# A nanobody against the thioesterase of *Priestia koreensis*: design review

Target, a thioesterase (possibly one domain of the full sequence): MKHLTSITTRLQETDALGHINNISYFIYFEEARIDFFKTLGFADSASNWHYILASTQCNFRGQTYFDERITVETTVKNIGNTSMNLHHVIRREKTGEVLADGQAIVVYFNFIHQKSERIPEGLRQMLARYDYEDEPLEKGV

Starting binder, a 113-residue nanobody: DVQLQASGGGSVQAGGSLRLSCVASQNITSFPSMGWYRQVPGSQRERVALIFEKIGIYAGSVEGRFTISRDNAKNSIYLQMNNLKPEDSAVYYCRAGSRRIYWGQGTQVTVSS

A model of the two together, with the target as the first chain:
């Protein structure tokens, strides 16, 4: 299954040409990751935070403007011992057009002991239900 | 709309036990995550336990003393709290996570030394 996060783009996210700035797509990925882990109970507050971002990348495929509805899809590409590879796709809500896609490497992390930890088995089983499907992306216009 | 009704709180001496219950107004199999959180005045809600299908995950401070369980037929989750300590005193909230986060109204647990 896919986790879906709906976002309305904001004026301060636009560049001088009126398009959403490329850096803002990383913000949308982050909002989607927080929303995903919050649903699972691992990002409600600083005391309930159990992950760190190790790396992320984004492919920019289409443009959008402020005050537009977008949907960020989050799936799990694979699950390691202490880490997972998340996949994100940003679509224009109206049309389903792919605006961006990318990945995030996330580490299950204990902030009290300052170290990575094995992903708990119950969480691992739940993450596996969000499995990445290698679906063809639609080409940009 | 989902309603969560938490019950089973009360006063107990240190070393005692309590069992919390949370009944959902709809089928709990639709929630990826359910669990128990607790809050003392002036603090954020602390995650105590989560249940994913049949597997519980616990905060370090309660591991080995608390057990979360799930009964799909009764649309309920439970928290068995054994060997209670004064620092376990809090309002306990049932939580269900999906695209929205649902909270119960809370039940007070008070542990005296």
């Amino acid at each position: 299954m896919k986790h879906l996060t709906s976002i309305t783009t904001r004026l301060q996210e636009t560049d001088a040409l009126g398009h959403i700035n490329n850096i803002s797509y990383f913000i949308y990925f982050e909002e989607a990751r927080i929303d995903f882990f919050k649903t699972l109970g691992f990002a409600d507050s600083a005391s309930n935070w159990h992950y760190i971002l190790a790396s992320t990348q984004c492919n920019f495929r289409g443009q959008t403007y402020f005050d537009e509805r977008i949907t960020v899809e989050t799936t799990v590409k694979n699950i390691g011992n202490t880490s997972m590879n998340l996949h994100h796709v940003i679509r224009r809500e109206k049309t389903g057009e792919v605006l961006a896609d990318g990945q995030a490497i996330v580490v299950y992390f204990n902030f009290i002991h300052q170290k990575s930890e094995r992903i708990p088995e119950g969480l691992r089983q739940m993450l596996a239900r969000y499995d990445y499907e290698d679906e063809p992306l639609e080409k940009g216009v | 709309d989902v309603q969560l009704q938490a019950s089973g709180g009360g006063s107990v001496q240190a070393g005692g036990s309590l069992r919390l219950s949370c009944v959902a107004s709809q089928n709990i199999t639709s929630f990826p995550s359910m669990g128990w959180y607790r809050q003392v005045p002036g603090s954020q809600r602390e995650r105590v336990a989560l249940i994913f299908e049949k597997i519980g995950i616990y905060a370090g401070s309660v591991e080995g003393r608390f057990t979360i369980s799930r009964d799909n037929a009764k649309n309920s989750i439970y928290l068995q709290m054994n060997n209670l300590k004064p620092e376990d005193s809090a309002v306990y909230y049932c939580r269900a996570g999906s695209r929205r986060i649902y909270w119960g109204q809370g039940t007070q647990v008070t542990v005296s030394s």

Thioesterases hydrolyse thioester bonds. Residues are numbered sequentially along each chain, not by an antibody scheme. The structures and binding changes below are a computational model's predictions; none was observed in an experiment.

## The site

The modelled site on the target combined a stretch from Lys38 to His50 with a second surface running from Pro120 to Tyr130. It offered nonpolar side chains (Leu40, Phe42, Leu123, Met126), exposed backbone, and two charged residues, Asp44 and Arg129.

In the starting binder, CDR2 covered much of the nonpolar surface. Phe52 lay against target Leu40, Phe42, Gly122, Leu123 and Met126, while Glu53 formed a salt bridge with target Arg129. In CDR3, Arg95 paired with target Asp44. Framework residues Tyr37, Arg45 and Arg47 held the stretch from Gly41 to His50. Each design below changed two binder residues in the current lead, which at first was this starting binder.

## Leu50, Arg95 and the flanks of the paratope

The first design combined p.Leu50Val in CDR2 with p.Arg95Tyr in CDR3. Leu50 had packed against target Gly41 and Phe42; Arg95 had hydrogen-bonded to the backbone of target Lys38 and formed the salt bridge with Asp44. Our model estimated that the pair strongly diminished binding, so the lead was unchanged. Neither new residue could be placed with confidence. Tyrosine carries no positive charge to pair with Asp44, which may have contributed, but the two substitutions were not separated.

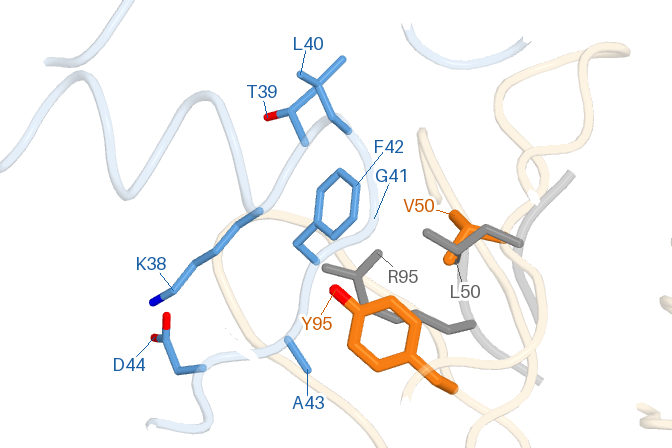
Close-up of p.Leu50Val and p.Arg95Tyr near target Leu40, Phe42 and Asp44, with the old side chains gray, the new ones orange and the target's residues blue. Dashes in these pictures mark polar contacts in a single prediction; the discussion ignores those that don't recur across predictions.

The next design joined p.Pro32Asp in CDR1 to p.Ile57Val in CDR2. Pro32 had made only slight contact with target Leu40, Met126 and Tyr130, whereas Ile57 had packed on Pro120 and Leu123. Consider this pair, which was predicted to improve binding; it became the current lead. Asp32 now packed on target Thr39 and Met126 and hydrogen-bonded to Tyr130. Val57 kept Pro120 but lost Leu123, and the binder's Ile101 gained packing on Lys38. The fuller contact at position 32 probably helped, though the pair was tested only together.

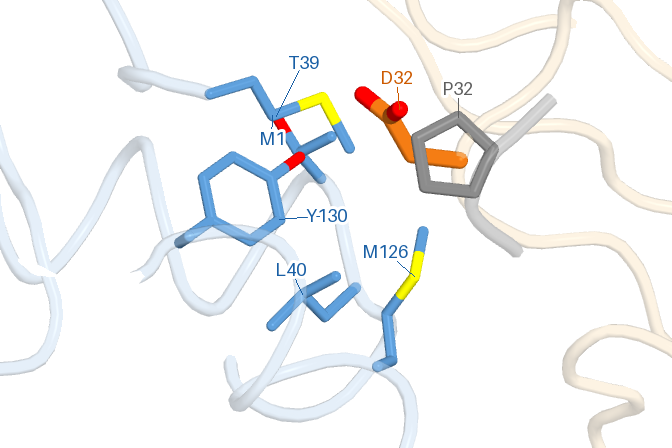
Close-up of p.Pro32Asp beside target Thr39, Met126 and Tyr130.

Positions 50 and 95 were then revisited with p.Leu50Met and p.Arg95Gln. The residues being replaced still touched Gly41 and Phe42, and Lys38 and Asp44, respectively. The variant behaved in the model as a badly compromised binder, and the lead stood. No reliable placement emerged for either new side chain. Glutamine can hydrogen-bond but has no charge, so it could not have restored the salt bridge to Asp44; methionine's share remained unknown.

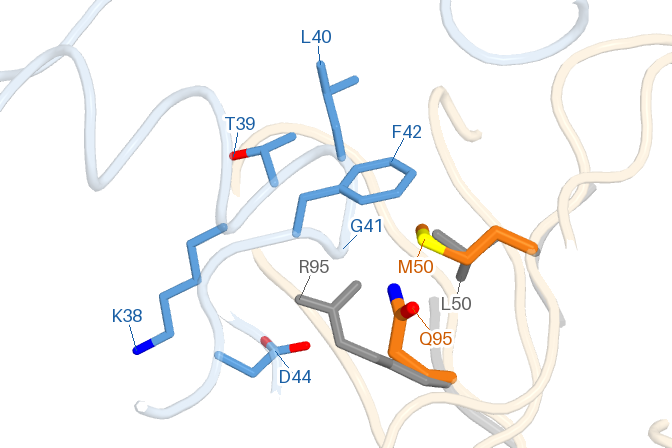
Close-up of p.Leu50Met and p.Arg95Gln, laid onto the earlier design's pose, near target Phe42 and Asp44.

Another design paired p.Lys54Glu with p.Val57Ile, both in CDR2. Lys54 had no steady contact with the target, and Val57 packed on Pro120. If the binder underwent this pair of changes, its complex with the target was predicted to form about as readily as before, so neither was carried forward. Glu54 also found no steady contact. Ile57 regained packing on Leu123 while keeping Pro120, which suggests that this additional nonpolar contact was worth little here.

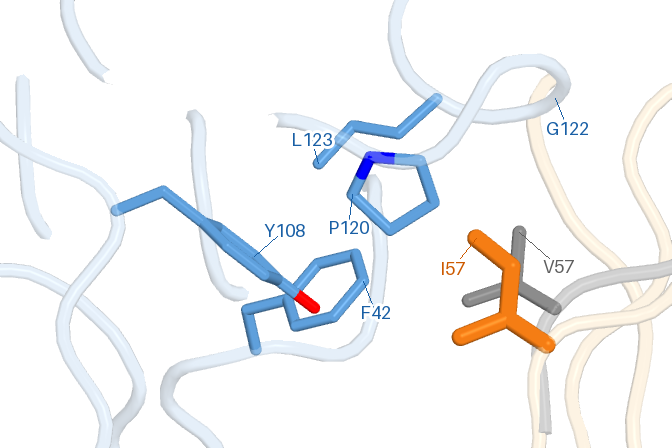
Close-up of p.Val57Ile near target Pro120, Gly122 and Leu123.

## Glu53 and the CDR3 tip

This design changed the residue facing target Arg129, with p.Glu53Lys, and the CDR3 tip, with p.Ser98Thr. Glu53 had supplied the salt bridge; Ser98 had hydrogen-bonded to Thr39 through its own backbone. The two substitutions, applied to this binder, were predicted to yield a much looser binder, and the lead was retained. The model gave no dependable position for either residue. Lysine would set a positive charge against Arg129, a likely source of repulsion, although threonine's effect was not isolated.

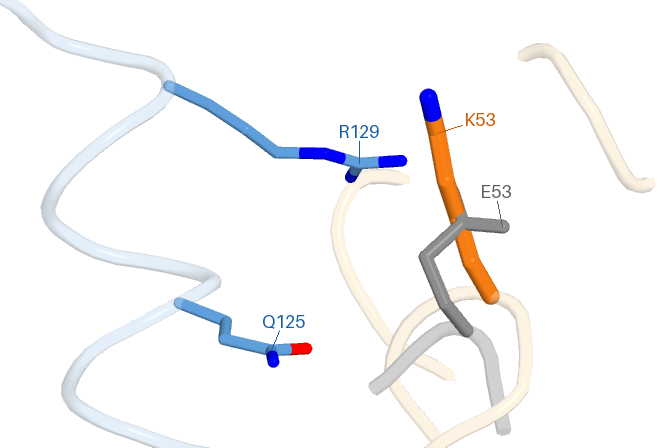
Close-up of p.Glu53Lys near target Gln125 and Arg129.

Next came p.Asp32Glu with p.Gly97Asn. Asp32 had packed on target Thr39 and Met126 and hydrogen-bonded to Tyr130, while Gly97 had only grazed Thr39. Given both substitutions, the binder would likely bind the target much worse, according to the model, and the lead did not change. Neither residue settled into a trustworthy pose. Glutamate preserved the charge but was longer, and asparagine added bulk where glycine had none; crowding is a possible reason, but the contacts could not confirm it.

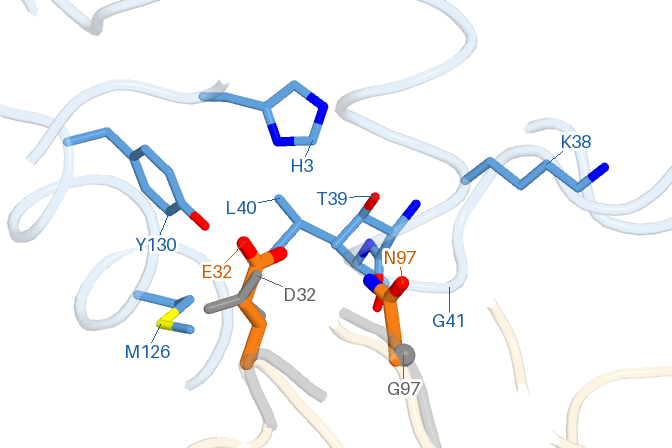
Close-up of p.Asp32Glu and p.Gly97Asn, laid onto the earlier design's pose, near target Thr39, Met126 and Tyr130.

The same lysine returned at position 53 as p.Glu53Lys, now with p.Val57Trp. The residues at stake were again the partner of target Arg129 and the small side chain packed on Pro120. Our model estimated that the combination strongly diminished binding, leaving the lead in place. Both new side chains lacked a confident placement. Charge reversal opposite Arg129 again offered a plausible reason, but tryptophan's much greater size could also have mattered.

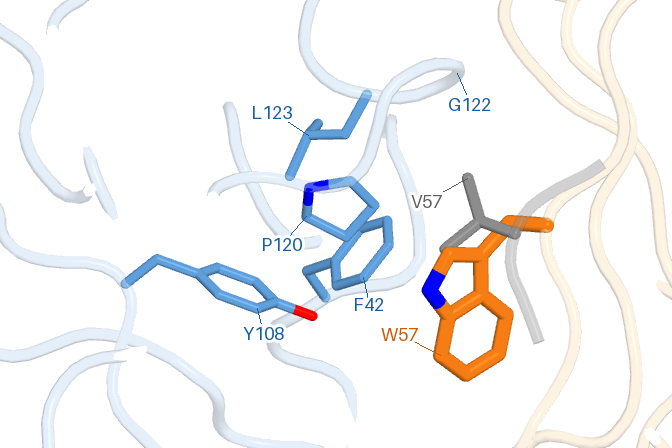
Close-up of p.Val57Trp near target Phe42, Pro120 and Leu123.

Two CDR3 residues changed in the following design, p.Ser98Gly and p.Ile101Tyr. Ser98 had made its backbone hydrogen bond to target Thr39, and Ile101 had packed on Lys38. Consider this pair, which was predicted to worsen binding greatly; it was not adopted. The model could not place either residue reliably. Glycine still has a backbone, so losing serine's side chain does not by itself explain the result, and the cause remained open.

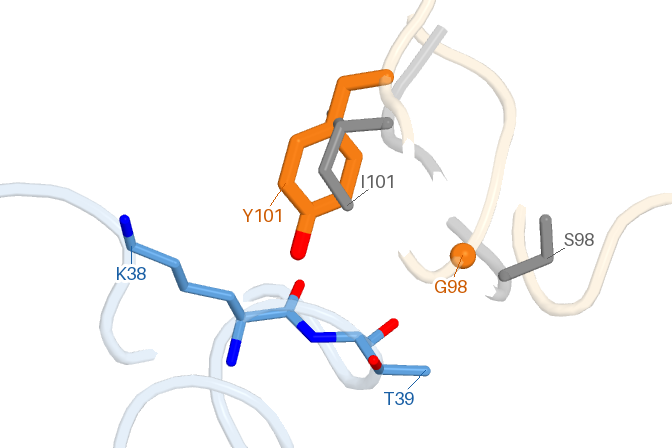
Close-up of p.Ser98Gly and p.Ile101Tyr near target Lys38 and Thr39.

The design after that combined p.Phe52Val with p.Ser98Asp. Phe52 had covered target Leu40, Phe42, Gly122, Leu123 and Met126, and Ser98 had kept its backbone bond to Thr39. The variant behaved in the model as a severely compromised binder, so the lead held. No firm pose was found for either substitution. Valine is much smaller than phenylalanine and probably could not cover the same nonpolar surface, though aspartate may have done harm as well.

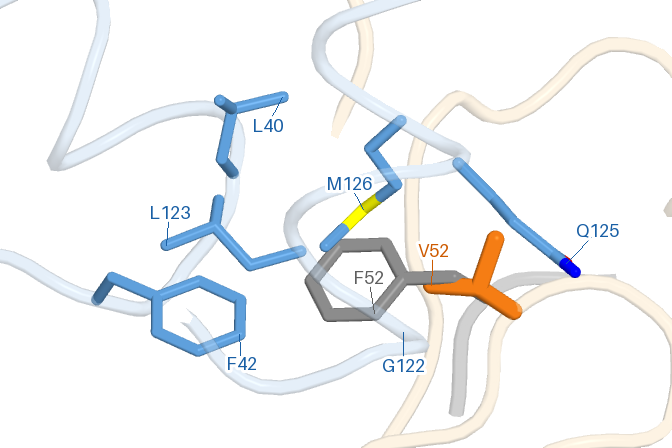
Close-up of p.Phe52Val near target Leu40, Phe42, Leu123 and Met126.

Position 53 was tested once more with p.Glu53Ser, alongside p.Gly97Glu. Before the change, Glu53 held target Arg129 and Gly97 lay close to Thr39 with little contact. If the binder underwent both substitutions, its complex was predicted to form far less readily, and the lead was kept. Neither new residue had a well-defined position. Serine is uncharged and could not replace the salt bridge, a likely contributor that the pairing with Glu97 left unproven.

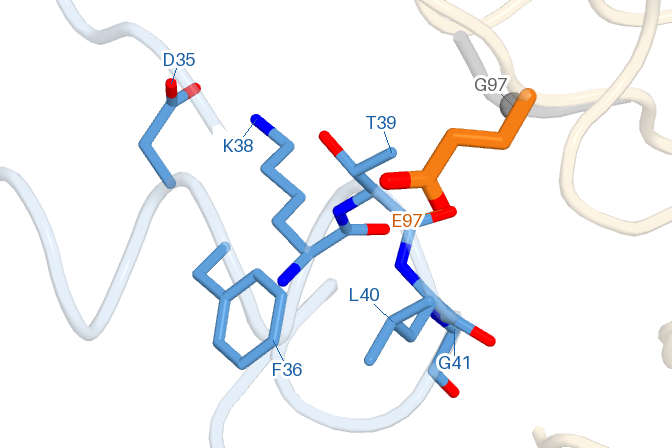
Close-up of p.Gly97Glu, laid onto the earlier design's pose, near target Lys38, Thr39 and Leu40.

## CDR1 beside Thr39 and Met126

Attention returned to CDR1 with p.Asp32Val, joined by p.Lys54Glu. Asp32 had packed on target Thr39 and Met126 and hydrogen-bonded to Tyr130; Lys54 had no steady target contact. Applied to this binder, the pair was predicted to yield a much tighter binder, and it became the current lead. Val32 kept the packing but gave up the bond to Tyr130. The binder's Ser33 shifted its hydrogen bond from the backbone of Leu40 to that of Thr39. Glu54 still touched nothing steadily. A nonpolar side chain probably suited Met126 better than a charged one, though the pair was not split.

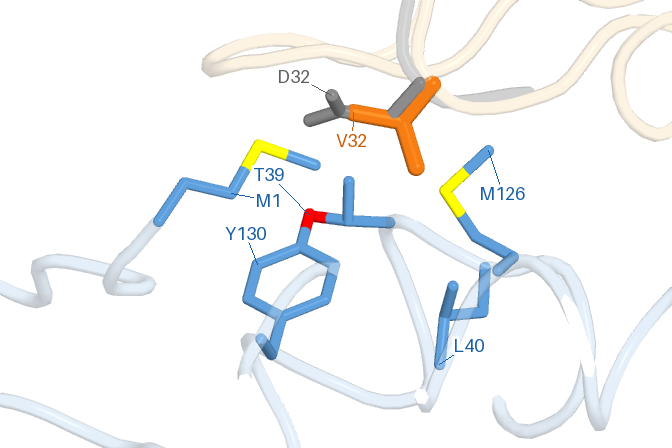
Close-up of p.Asp32Val near target Thr39, Met126 and Tyr130.

The new lead then received p.Val32Lys and p.Arg95Tyr. Val32 had packed on target Thr39 and Met126, and Arg95 still joined Lys38 and Asp44. Given these changes, the binder would likely bind the target far worse, the model indicated, so both were dropped. Neither side chain was placed with confidence. Tyrosine again removed the charge that paired with Asp44, while lysine put a charge where valine had been nonpolar; their effects could not be separated.

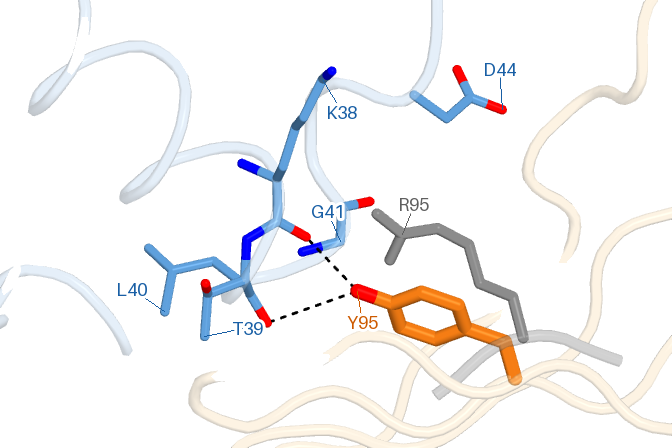
Close-up of p.Arg95Tyr near target Lys38 and Asp44.

A subtler pair followed, p.Val32Leu with p.Gly97Ala. Val32 had the same two packing partners, and Gly97 remained at the margin of Thr39. Our model estimated that the pair strongly diminished binding, and the lead survived. Leu32 made only weak contact with target Met1, Thr39, Leu40 and Tyr130; Ala97 still just grazed Thr39. Elsewhere, Ser33 lost its bond to the Thr39 backbone and its packing on Leu40, and Arg47 lost its bond to the Asn48 backbone. New contacts from Phe52 to Arg129, Val57 to Phe42 and Arg95 to the Thr39 backbone did not compensate. Leucine's extra size may have disturbed the fit, but alanine could also have contributed.

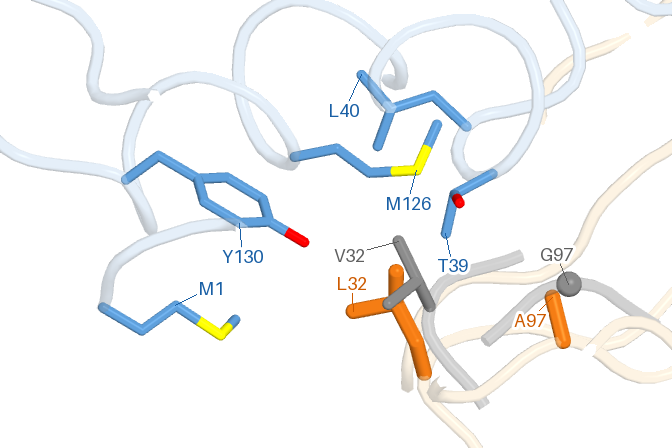
Close-up of p.Val32Leu and p.Gly97Ala near target Thr39, Leu40, Met126 and Tyr130.

## Phe52 and its CDR2 neighbours

This design altered the nonpolar centre of CDR2 with p.Leu50Ile and p.Phe52Trp. Leu50 had packed on target Gly41 and Phe42, and Phe52 had its broad set of nonpolar contacts. Consider the pair, which was predicted to worsen binding; the lead stayed as it was. Trp52 kept every partner of Phe52 and added a hydrogen bond to the Leu40 backbone, while Ile50 lost Phe42. The binder's Gln44 gained a bond to the Ser47 backbone, but Val32 lost Met126, Tyr37 lost its packing on Asp44, and Arg47 lost its bond to the Gly41 backbone. Tryptophan's larger size may have displaced these neighbours.

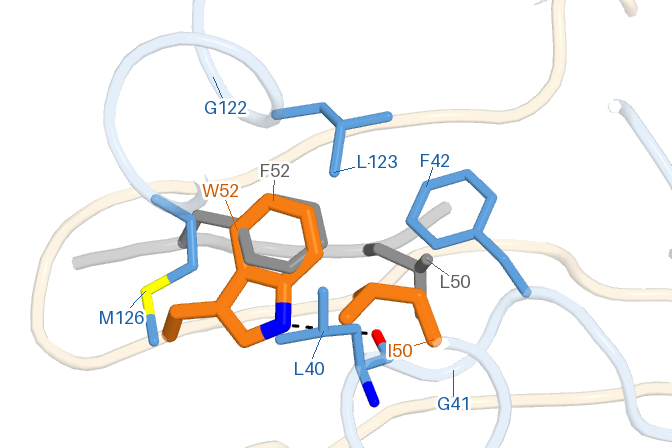
Close-up of p.Leu50Ile and p.Phe52Trp near target Leu40, Phe42, Leu123 and Met126.

The next design carried p.Phe52His and p.Val57Ile. Phe52 still covered the nonpolar surface, and Val57 packed on target Pro120. The variant behaved in the model as a badly compromised binder and was set aside. His52 packed only on Gln125 and Met126, while Ile57 moved to Phe42 and Gly122. Histidine is smaller and more polar than phenylalanine, which probably explains part of the loss.

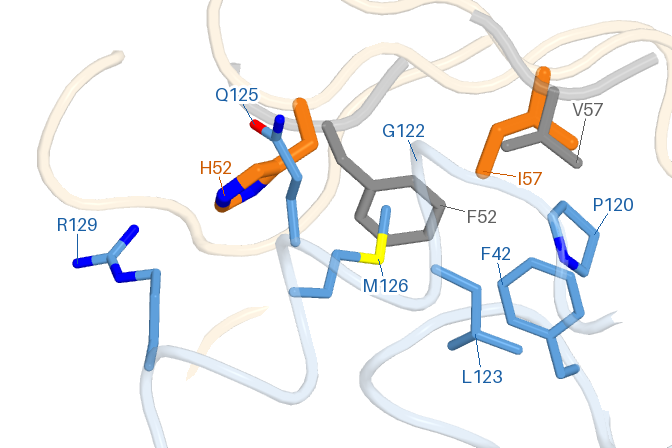
Close-up of p.Phe52His and p.Val57Ile near target Phe42, Gly122, Gln125 and Met126.

## The assembled interface

The best design overall was the lead set by p.Asp32Val with p.Lys54Glu. Relative to the starting binder it carried p.Pro32Val, p.Lys54Glu and p.Ile57Val, and it was predicted to bind far better.

Final binder: DVQLQASGGGSVQAGGSLRLSCVASQNITSFVSMGWYRQVPGSQRERVALIFEEIGVYAGSVEGRFTISRDNAKNSIYLQMNNLKPEDSAVYYCRAGSRRIYWGQGTQVTVSS

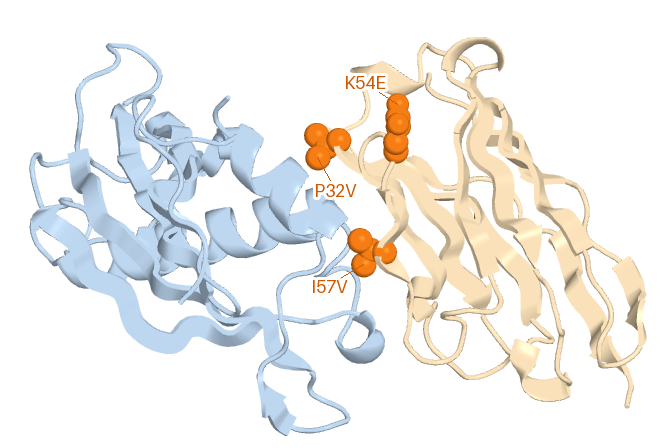
The whole final complex, with the target pale blue, the binder pale orange and the side chains that differ from the start shown as orange spheres.

## What this target wants from a binder

The predictions favored a compact nonpolar residue at position 32, beside target Thr39 and Met126. Valine did best; aspartate was workable, but designs with glutamate, lysine or leucine fared much worse, each with a second change. At position 52 they favored phenylalanine: the pairs containing valine or histidine lost heavily, and the one containing tryptophan lost less. Leu50 was best kept, since its valine, methionine and isoleucine versions all sat in weaker pairs.

Charge needed matching. An acid at position 53 suited target Arg129, and Arg95 suited Asp44; every design that removed either charge was predicted to be far worse, although none did so alone. Gly97, Ser98 and Ile101 were also best left alone, with the same caution about paired changes. Position 57 accepted valine or isoleucine in one background, and position 54 had no steady contact to optimise.

Ser33, Tyr37, Arg45, Arg47 and Ile55 were never varied, so their importance rests on modelled contacts alone. The predictions favored preserving them, avoiding lost or reversed charge at 53 and 95, and avoiding added bulk at 97. Testing single substitutions would show which member of each pair mattered.